Substitutions in an antibody Fv modelled against a Paenibacillus ESAT-6-like protein

The starting design was an antibody Fv whose heavy and light chain loops lay across helices of an ESAT-6-like protein from Paenibacillus. All structures and binding effects described here were computed, and none was measured.

Target sequence: MELMAMNLSVSYESLNTKSSEMTKHKDSFDTLIVQAKNTINGLTEAWQSDAQVQYKQRFDELQPTFEKFSQMLDEYAKFLKTSSEHYKSADEAVKRAAQGF

Starting design: VH: EVQLQESGPSLVKPSQTLSLTCSVTGDSVSSDRWSWIRKFPGNKLEYMGYISLFGFTEYHPSLKSRISITRDTSKNQYYLQLNSVTTEDTATYYCASNGLEVWGAGTTVTVSS VL: DIVLTQSPATLSVTPGDSVSLSCRASQSVLYKLHWYQQKSHESPRLLIKYGTTRASGIPSRFSGSGSGTDFTLSINSVETEDFGMYFCQQSKSWPETFGGGTKLEIK

In silico complex, binder last:
């Protein structure tokens, strides 16, 4: 019974690792957006068609959406980090209480 | 069409708690990220912190021990609480929308005995 | 913390002049650099977001350029209503930070 519950528990080290992974994903996404903007700006400089101008405008209109997604990834990473710190603090408090016993 | 308005005291004594309210119209306080910014004498701006749509908060490291940002969805308001203020906290306080796109009018708070 | 250094601190011009304001970041902020105008007794007004995109309702005489660490706000043919403070702000890394500002004043 306790072994089954222990198998379902999370560790603060695992949450910290997942937090770091999510931070890397956020950084990769931000970098991808820079690369896409550079490609589109370079293309716009070389090519001035009505269709190209419209596609660039549509991409620029997505900027708030890209930012909200980047914010979500960042918050999730910080939520995982904060949760890891809470579990670590609780584990240390139990260990201190056991030592005082 | 989003509008923000700060309210609260203009004078606070040292060691007291500064409490400000931001009233939001044109959007829900629970649908986005909402921020507090302050501007010191001498034109220095500081991003104090925010509350996200999920209720997650993040605070400037220098304020982390004494700041709290909360919200009330029924009133469509969010709040700043800054404990143990000193004269260094004298500033104009702004609330702002996500991305700092829309700002409130600002409220000047003086910390003085 | 990412430090944003704005130059010059003060820029004295005559209406009709064209000017450029600089913001330099201590490390890359990618495209996440924004420009604000603040006039006396007013709140900040977003001018340029994400380095180059004019905010809604901003006149075309305002333009932004740059990426990474070096950013420029350009005002083509300054108008009398343009005098005031200009701040850059980065949203790449927490804490988000502001530059020290450039005061645009009438000569």
């Amino acid at each position: 019974m306790e072994l089954m519950a222990m198998n379902l528990s999370v560790s603060y080290e695992s949450l910290n690792t997942k937090s770091s992974e999510m931070t890397k994903h956020k950084d990769s996404f931000d970098t991808l957006i820079v690369q896409a903007k550079n490609t589109i700006n370079g293309l716009t400089e070389a090519w001035q068609s009505d269709a190209q101008v419209q596609y660039k405008q549509r991409f620029d209109e997505l900027q708030p959406t890209f930012e909200k997604f980047s914010q979500m990834l960042d918050e999730y990473a910080k939520f995982l980090k904060t949760s890891s710190e809470h579990y670590k603090s609780a584990d240390e408090a139990v260990k201190r209480a056991a030592q005082g016993f | 069409e989003v509008q923000l308005q700060e309210s609260g005291p203009s004078l606070v004594k040292p060691s007291q708690t500064l409490s400000l309210t931001c009233s939001v119209t044109g959007d829900s306080v629970s649908s986005d990220r909402w921020s507090w910014i302050r501007k010191f004498p001498g034109n220095k701006l500081e991003y104090m912190g925010y509350i996200s749509l999920f209720g997650f908060t993040e605070y400037h490291p220098s304020l982390k021990s004494r700041i709290s940002i909360t919200r009330d969805t029924s009133k469509n308001q969010y709040y700043l609480q800054l404990n143990s203020v000193t004269t260094e906290d004298t500033a104009t306080y702004y609330c702002a929308s996500n991305g700092l796109e829309v700002w409130g009018a600002g409220t000047t708070v003086t910390v003085s005995s | 913390d990412i430090v944003l250094t704005q130059s010059p601190a003060t820029l004295s011009v005559t209406p009709g002049d064209s000017v450029s304001l600089s913001c330099r970041a201590s490390q890359s902020v990618l495209y996440k650099l924004h420009w604000y105008q603040q006039k006396s007794h007013e709140s900040p007004r977003l001018l340029i977001k994400y380095g180059t995109t004019r905010a809604s309702g901003i006149p075309s005489r305002f333009s932004g350029s740059g990426s990474g660490t070096d950013f420029t706000l350009s005002i083509n043919s300054v108008e009398t209503e343009d005098f005031g403070m200009y701040f850059c702000q980065q949203s790449k890394s927490w804490p988000e930070t502001f530059g020290g500002g450039t005061k645009l004043e009438i000569k």

Binder residues carry the prefix H: (heavy) or L: (light), and target residues carry none. Numbering is sequential along each chain rather than by an antibody scheme.

The heavy chain formed salt bridges from H:D32 to K68, H:R33 to E75 and H:E58 to K78, supported by hydrogen bonds from H:S52 to E75 and H:N98 to Q71. H:F54 and H:F56 packed against the same stretch. In the light chain, L:L30 and L:Y31 covered the surface around V34, L:Y50 lay against Q63 and E67, and L:K32 paired with both D30 and E67. Each variant was made from the running best, initially this design, and compared with it.

(1) H:N98→G removed the CDR-H3 amide that hydrogen-bonded to Q71. It was predicted to be strongly unfavorable for binding and was discarded. The variant could not be placed on the target with confidence. Loss of the hydrogen bond, or greater loop flexibility with glycine, may have been responsible.

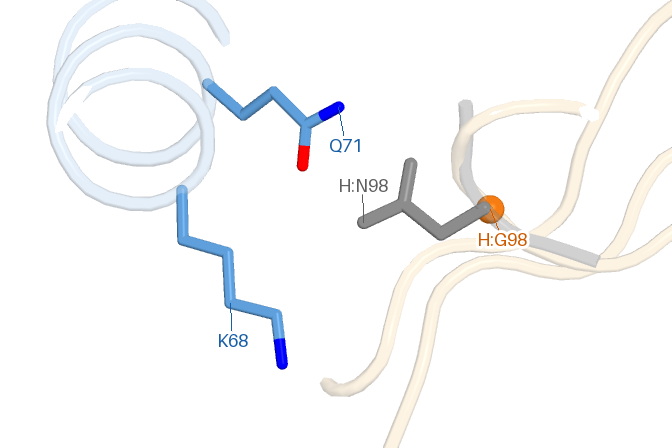
H:N98→G laid onto the earlier pose, with the old side chain gray, the new residue orange, and target K68 and Q71 blue. Dashes in these pictures mark polar contacts in a single prediction; the discussion ignores those that don't recur across predictions.

(2) H:Y50→N + L:Y31→K replaced a CDR-H2 tyrosine that grazed E75 and a CDR-L1 tyrosine that rested on I33, V34, K37 and Q63. With both applied, predicted binding went down sharply, and the starting design stood. No reliable pose emerged. Lysine would exchange a broad ring for a positive charge near K37, a plausible penalty, although its effect was not isolated.

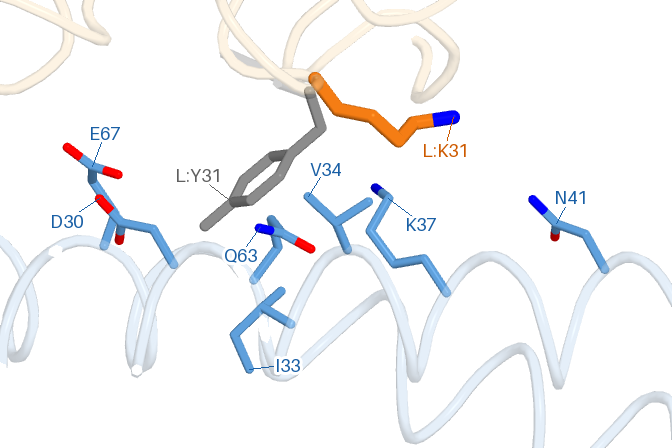
L:Y31→K laid onto the earlier pose, near target I33, V34, K37 and Q63.

(3) H:R33→I + H:F56→L put aliphatic side chains in place of the CDR-H1 arginine that met Q71 and E75 and the CDR-H2 ring that lay on E75 and K78. The prediction was greatly reduced binding, and the pair was dropped. The binding geometry was uncertain, but isoleucine cannot form the salt bridge to E75, which may have contributed.

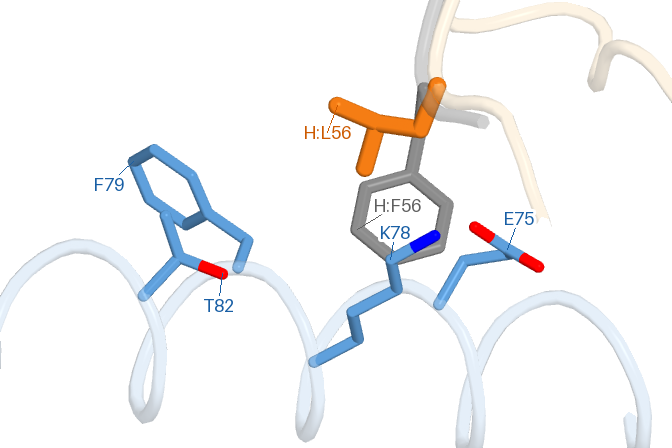
H:F56→L with target E75, K78, F79 and T82.

(4) H:R33→F changed only the arginine that packed against Q71 and paired with E75. This was computed to be highly unfavorable for binding and was not kept. No dependable placement was found. A bulky neutral ring was thus a poor substitute, suggesting that the position needed arginine's charge or reach.

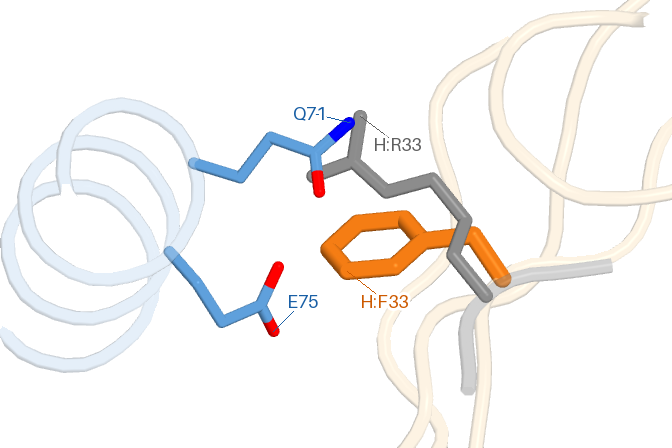
H:R33→F with target Q71 and E75.

(5) H:F56→I + L:L30→G altered the ring over E75 and K78 and the CDR-L1 leucine over D30 and V34. When these were applied, modelled binding went down, so neither was retained. H:I56 packed against F79 instead, and L:G30 made no lasting contact. H:Y50 gained a hydrogen bond to K78 and H:F54 met E75, while L:K32 lost its hydrogen bond to S70. The new contacts apparently did not make up for the lost packing.

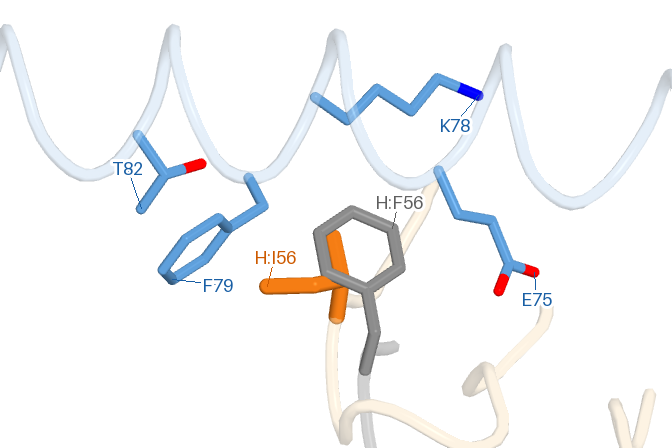
H:F56→I with target E75, K78, F79 and T82.

(6) H:R33→H + H:S52→N changed two partners of E75, the salt-bridging arginine and the hydrogen-bonding CDR-H2 serine. The pair was predicted to reduce binding and was set aside. Its contacts could not be assigned reliably. Histidine is shorter than arginine and mostly uncharged, so it probably served the glutamate less well, though asparagine may have shared the blame.

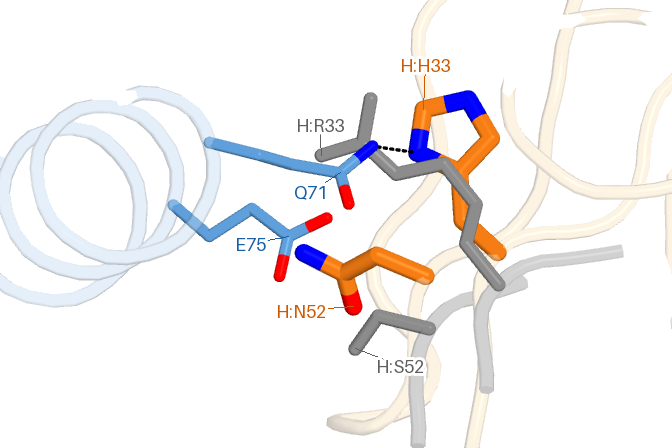
H:R33→H + H:S52→N with target Q71 and E75.

(7) H:E58→Q + L:Y31→D neutralized a CDR-H2 glutamate that paired with K78 but lay near the like-charged D74, and replaced the tyrosine over I33 and V34. The combination was predicted to be unfavorable for binding and was not adopted. The pose was unresolved. Any relief of repulsion from D74 was presumably outweighed by losing the salt bridge, the aromatic packing or both.

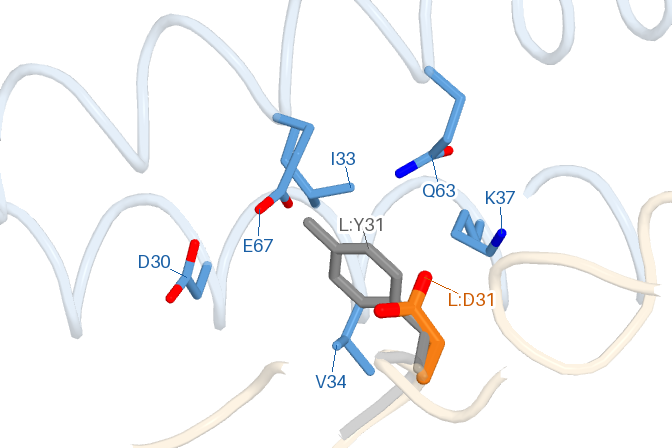
L:Y31→D laid onto the earlier pose, near target D30, I33, V34, K37 and Q63.

(8) L:Y50→N shortened the CDR-L2 residue that lay against Q63 and E67. With this substitution, predicted binding fell, and tyrosine was kept. L:N50 had no consistent contact with the target, and L:K32 lost its bonds to E67 and S70. L:K49 paired with E67 instead, but the acidic H:E101 also came close to that glutamate. The ring therefore seemed both to provide packing and to help organize the neighboring charges.

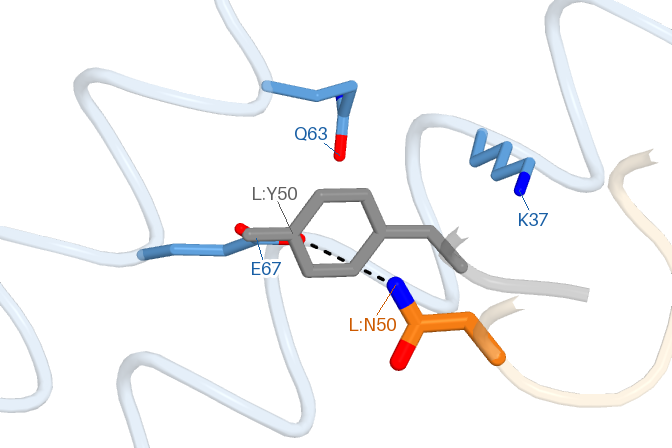
L:Y50→N with target K37, Q63 and E67.

(9) L:Y31→I + L:Y50→D removed the two tyrosines that together covered I33, V34, K37, Q63 and E67. The computed result was a large reduction in binding, leaving the starting design as the running best. No trustworthy pose was obtained. Lost aromatic surface and a new carboxylate near E67 were both plausible causes.

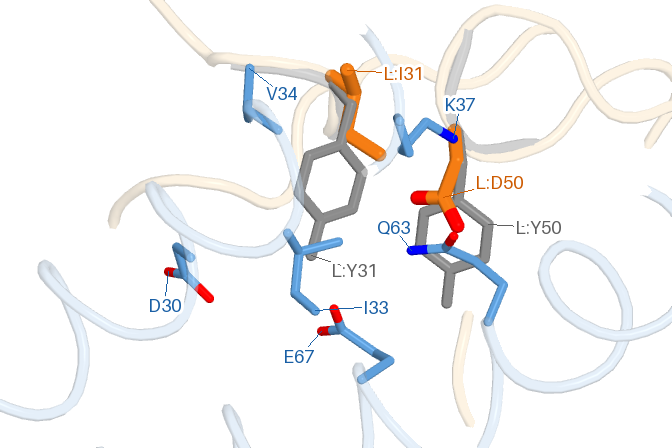
L:Y31→I + L:Y50→D laid onto the earlier pose, near target I33, V34, K37, Q63 and E67.

(10) H:F54→S + L:W94→F replaced a CDR-H2 phenylalanine that rested on M72 and a CDR-L3 tryptophan that only brushed K78. The pair was predicted to be favorable for binding and became the running best. H:S54 hydrogen-bonded to E75, while L:F94 remained marginal at K78. A further donor for the glutamate may have been worth more than the methionine contact, but neither substitution was tested alone.

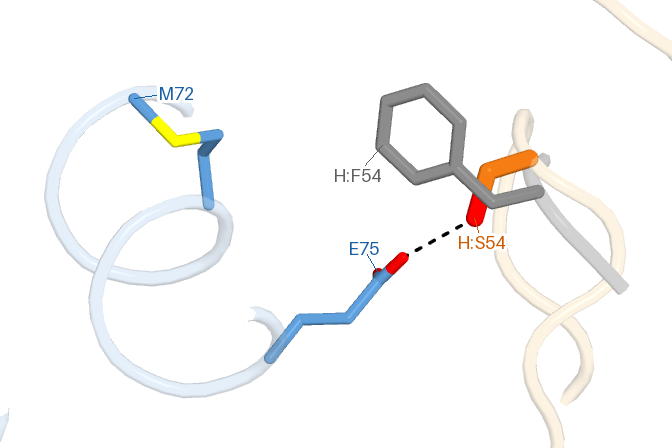
H:F54→S with target M72 and E75.

(11) H:N98→S + L:F94→W shortened the hydrogen-bond partner of Q71 and restored tryptophan at the slight contact with K78. With both in place, expected binding went down, and the variant was discarded. H:S98 only skimmed K68 and Q71, and L:W94 remained peripheral. Together with variant 1, this suggested that asparagine's reach to Q71 mattered, although the reversion could also have contributed.

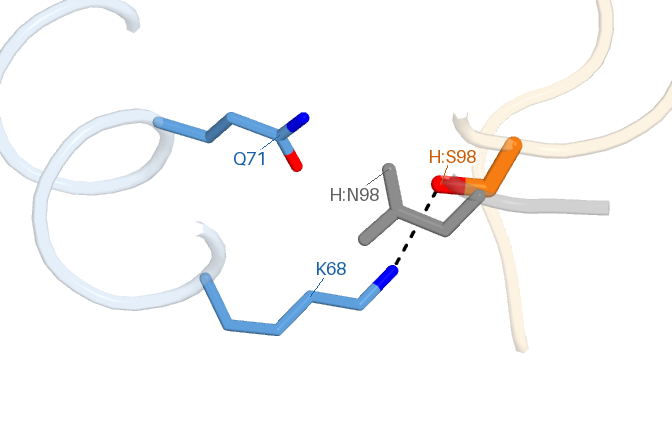
H:N98→S with target K68 and Q71.

(12) H:S52→R + H:F56→R placed arginines where serine had bonded to E75 and phenylalanine had covered E75 and K78. The prediction was much weaker binding, and neither was carried forward. The complex could not be modelled with confidence. Although E75 is acidic, two long cations may have crowded the site or been repelled by H:R33 and K78.

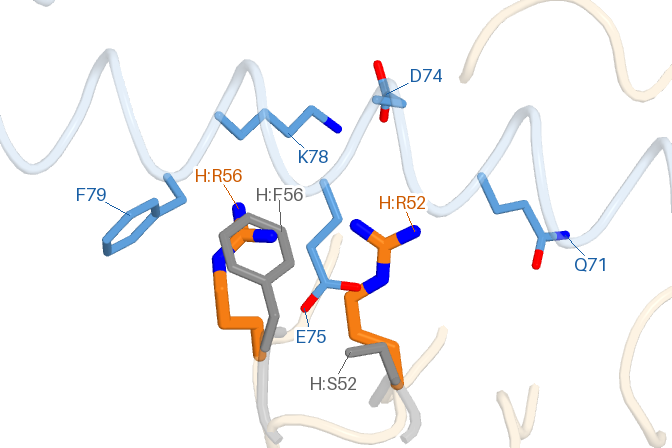
H:S52→R + H:F56→R with target Q71, D74, E75, K78 and F79.

(13) L:S91→G removed a CDR-L3 side chain at a position that scarcely reached E67. It was computed to be favorable for binding and entered the running best. L:G91 was equally marginal, but L:T53 now packed against D60, and L:K92 was no longer close to the like-charged K26. The local contact did not explain the gain, which may have come from a small adjustment of the loops.

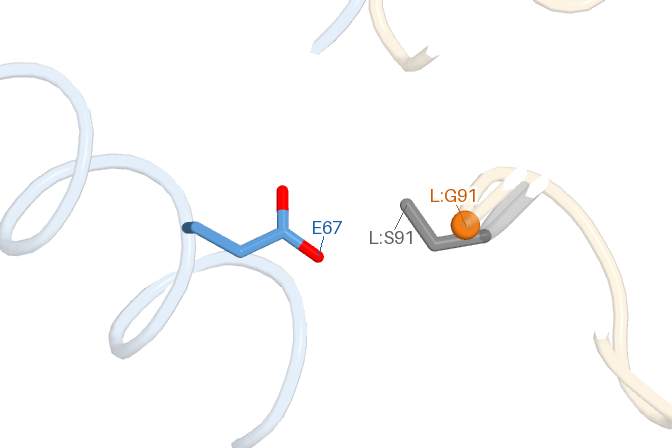
L:S91→G with target E67.

(14) H:D32→W + L:T52→L replaced the CDR-H1 aspartate paired with K68 and a CDR-L2 threonine that, in the running best, hydrogen-bonded to K37. When they were applied, predicted binding declined, so variant 13 stood. H:W32 packed against K68, and L:L52 only grazed K37 and N41. H:R33 gained a salt bridge to D74, while L:T53 left D60. Hydrophobic contact seemed a poor exchange for polar bonding at one or both lysines.

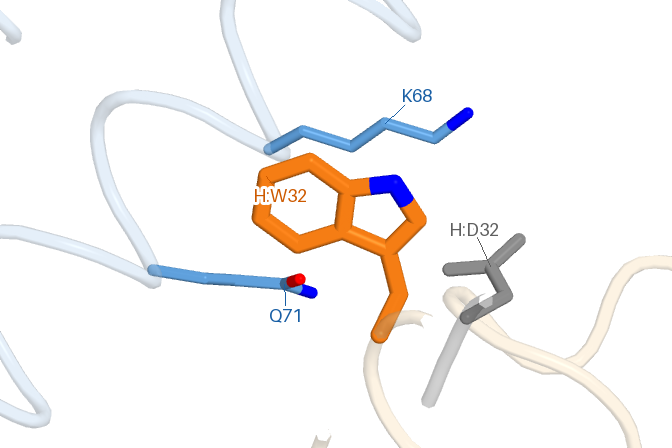
H:D32→W with target K68 and Q71.

(15) H:S54→N + L:K32→D altered the serine bonded to E75 and reversed the charge of the CDR-L1 lysine, which sat near K26 and engaged D30, E67 and S70. The pair was predicted to reduce binding severely and was dropped. No convincing pose resulted. An aspartate between two target carboxylates was the likelier cause, though the substitutions were not separated.

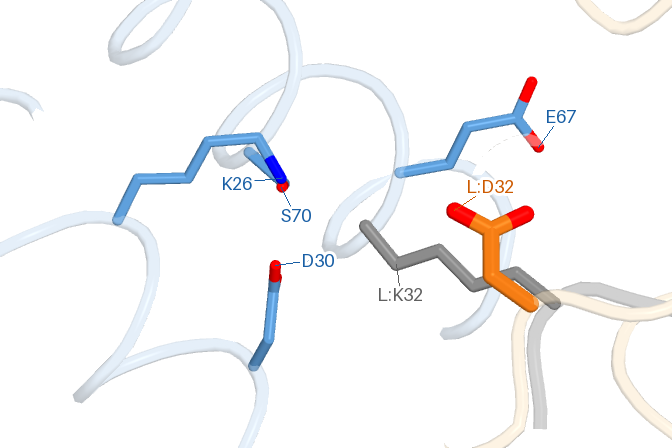
L:K32→D with target K26, D30, E67 and S70.

(16) L:T52→D + L:G91→P changed the threonine bonded to K37 and the glycine at the edge of E67. The combination was predicted to be favorable for binding and became the running best. L:D52 formed a salt bridge with K37 and a hydrogen bond with N41, despite lying near the acidic D60, while L:P91 stayed peripheral. Elsewhere, H:R33 regained its salt bridge to E75, H:F56 reached F79, and L:Y50 gained a backbone hydrogen bond with K37. Charge pairing would explain why aspartate fared better than leucine, but proline may also have helped by stiffening CDR-L3.

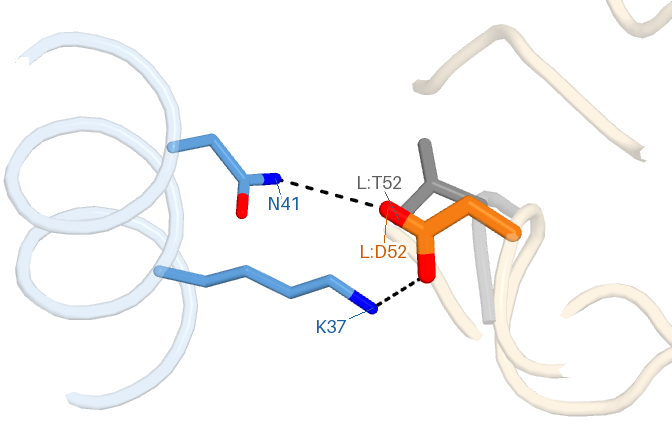
L:T52→D with target K37 and N41.

Variant 16 was the best design overall. It carried H:F54→S + L:T52→D + L:S91→P + L:W94→F, had a confidently modelled interface, and was predicted to bind far better than the starting design.

Final design: VH: EVQLQESGPSLVKPSQTLSLTCSVTGDSVSSDRWSWIRKFPGNKLEYMGYISLSGFTEYHPSLKSRISITRDTSKNQYYLQLNSVTTEDTATYYCASNGLEVWGAGTTVTVSS VL: DIVLTQSPATLSVTPGDSVSLSCRASQSVLYKLHWYQQKSHESPRLLIKYGDTRASGIPSRFSGSGSGTDFTLSINSVETEDFGMYFCQQPKSFPETFGGGTKLEIK

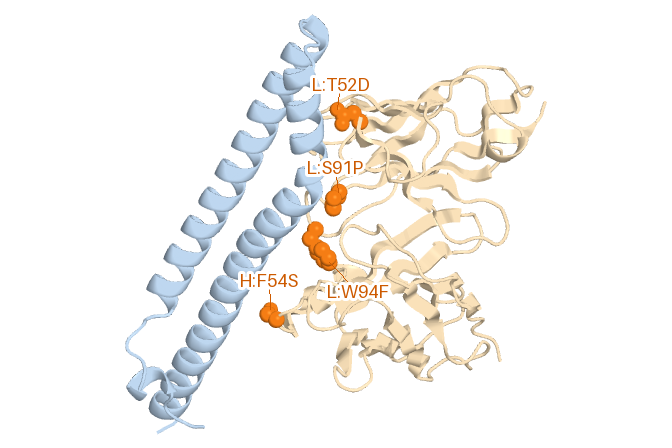
The final complex, with the target pale blue, the binder pale orange, and side chains that differ from the start as orange spheres.

Taken together, the predictions favored a binder that matched the charges exposed along the target's helices. This meant arginine at H:33 for E75, lysine at L:32 between D30 and E67, and acidic side chains at H:32, H:58 and L:52 for K68, K78 and K37. Compact hydrogen-bonding residues completed the polar network, with serines at H:52 and H:54 facing E75 and asparagine at H:98 facing Q71. Packing came from aromatic rings at L:31, L:50 and H:56 and leucine at L:30, while the peripheral L:91 did well with glycine or proline. Single substitutions supported H:R33, H:N98, L:Y50 and L:G91, whereas the other preferences rested on paired changes. The predictions argued against shrinking the light chain's contact tyrosines, trading salt bridges for hydrophobic bulk, placing acids beside E67, and crowding E75 with additional arginines.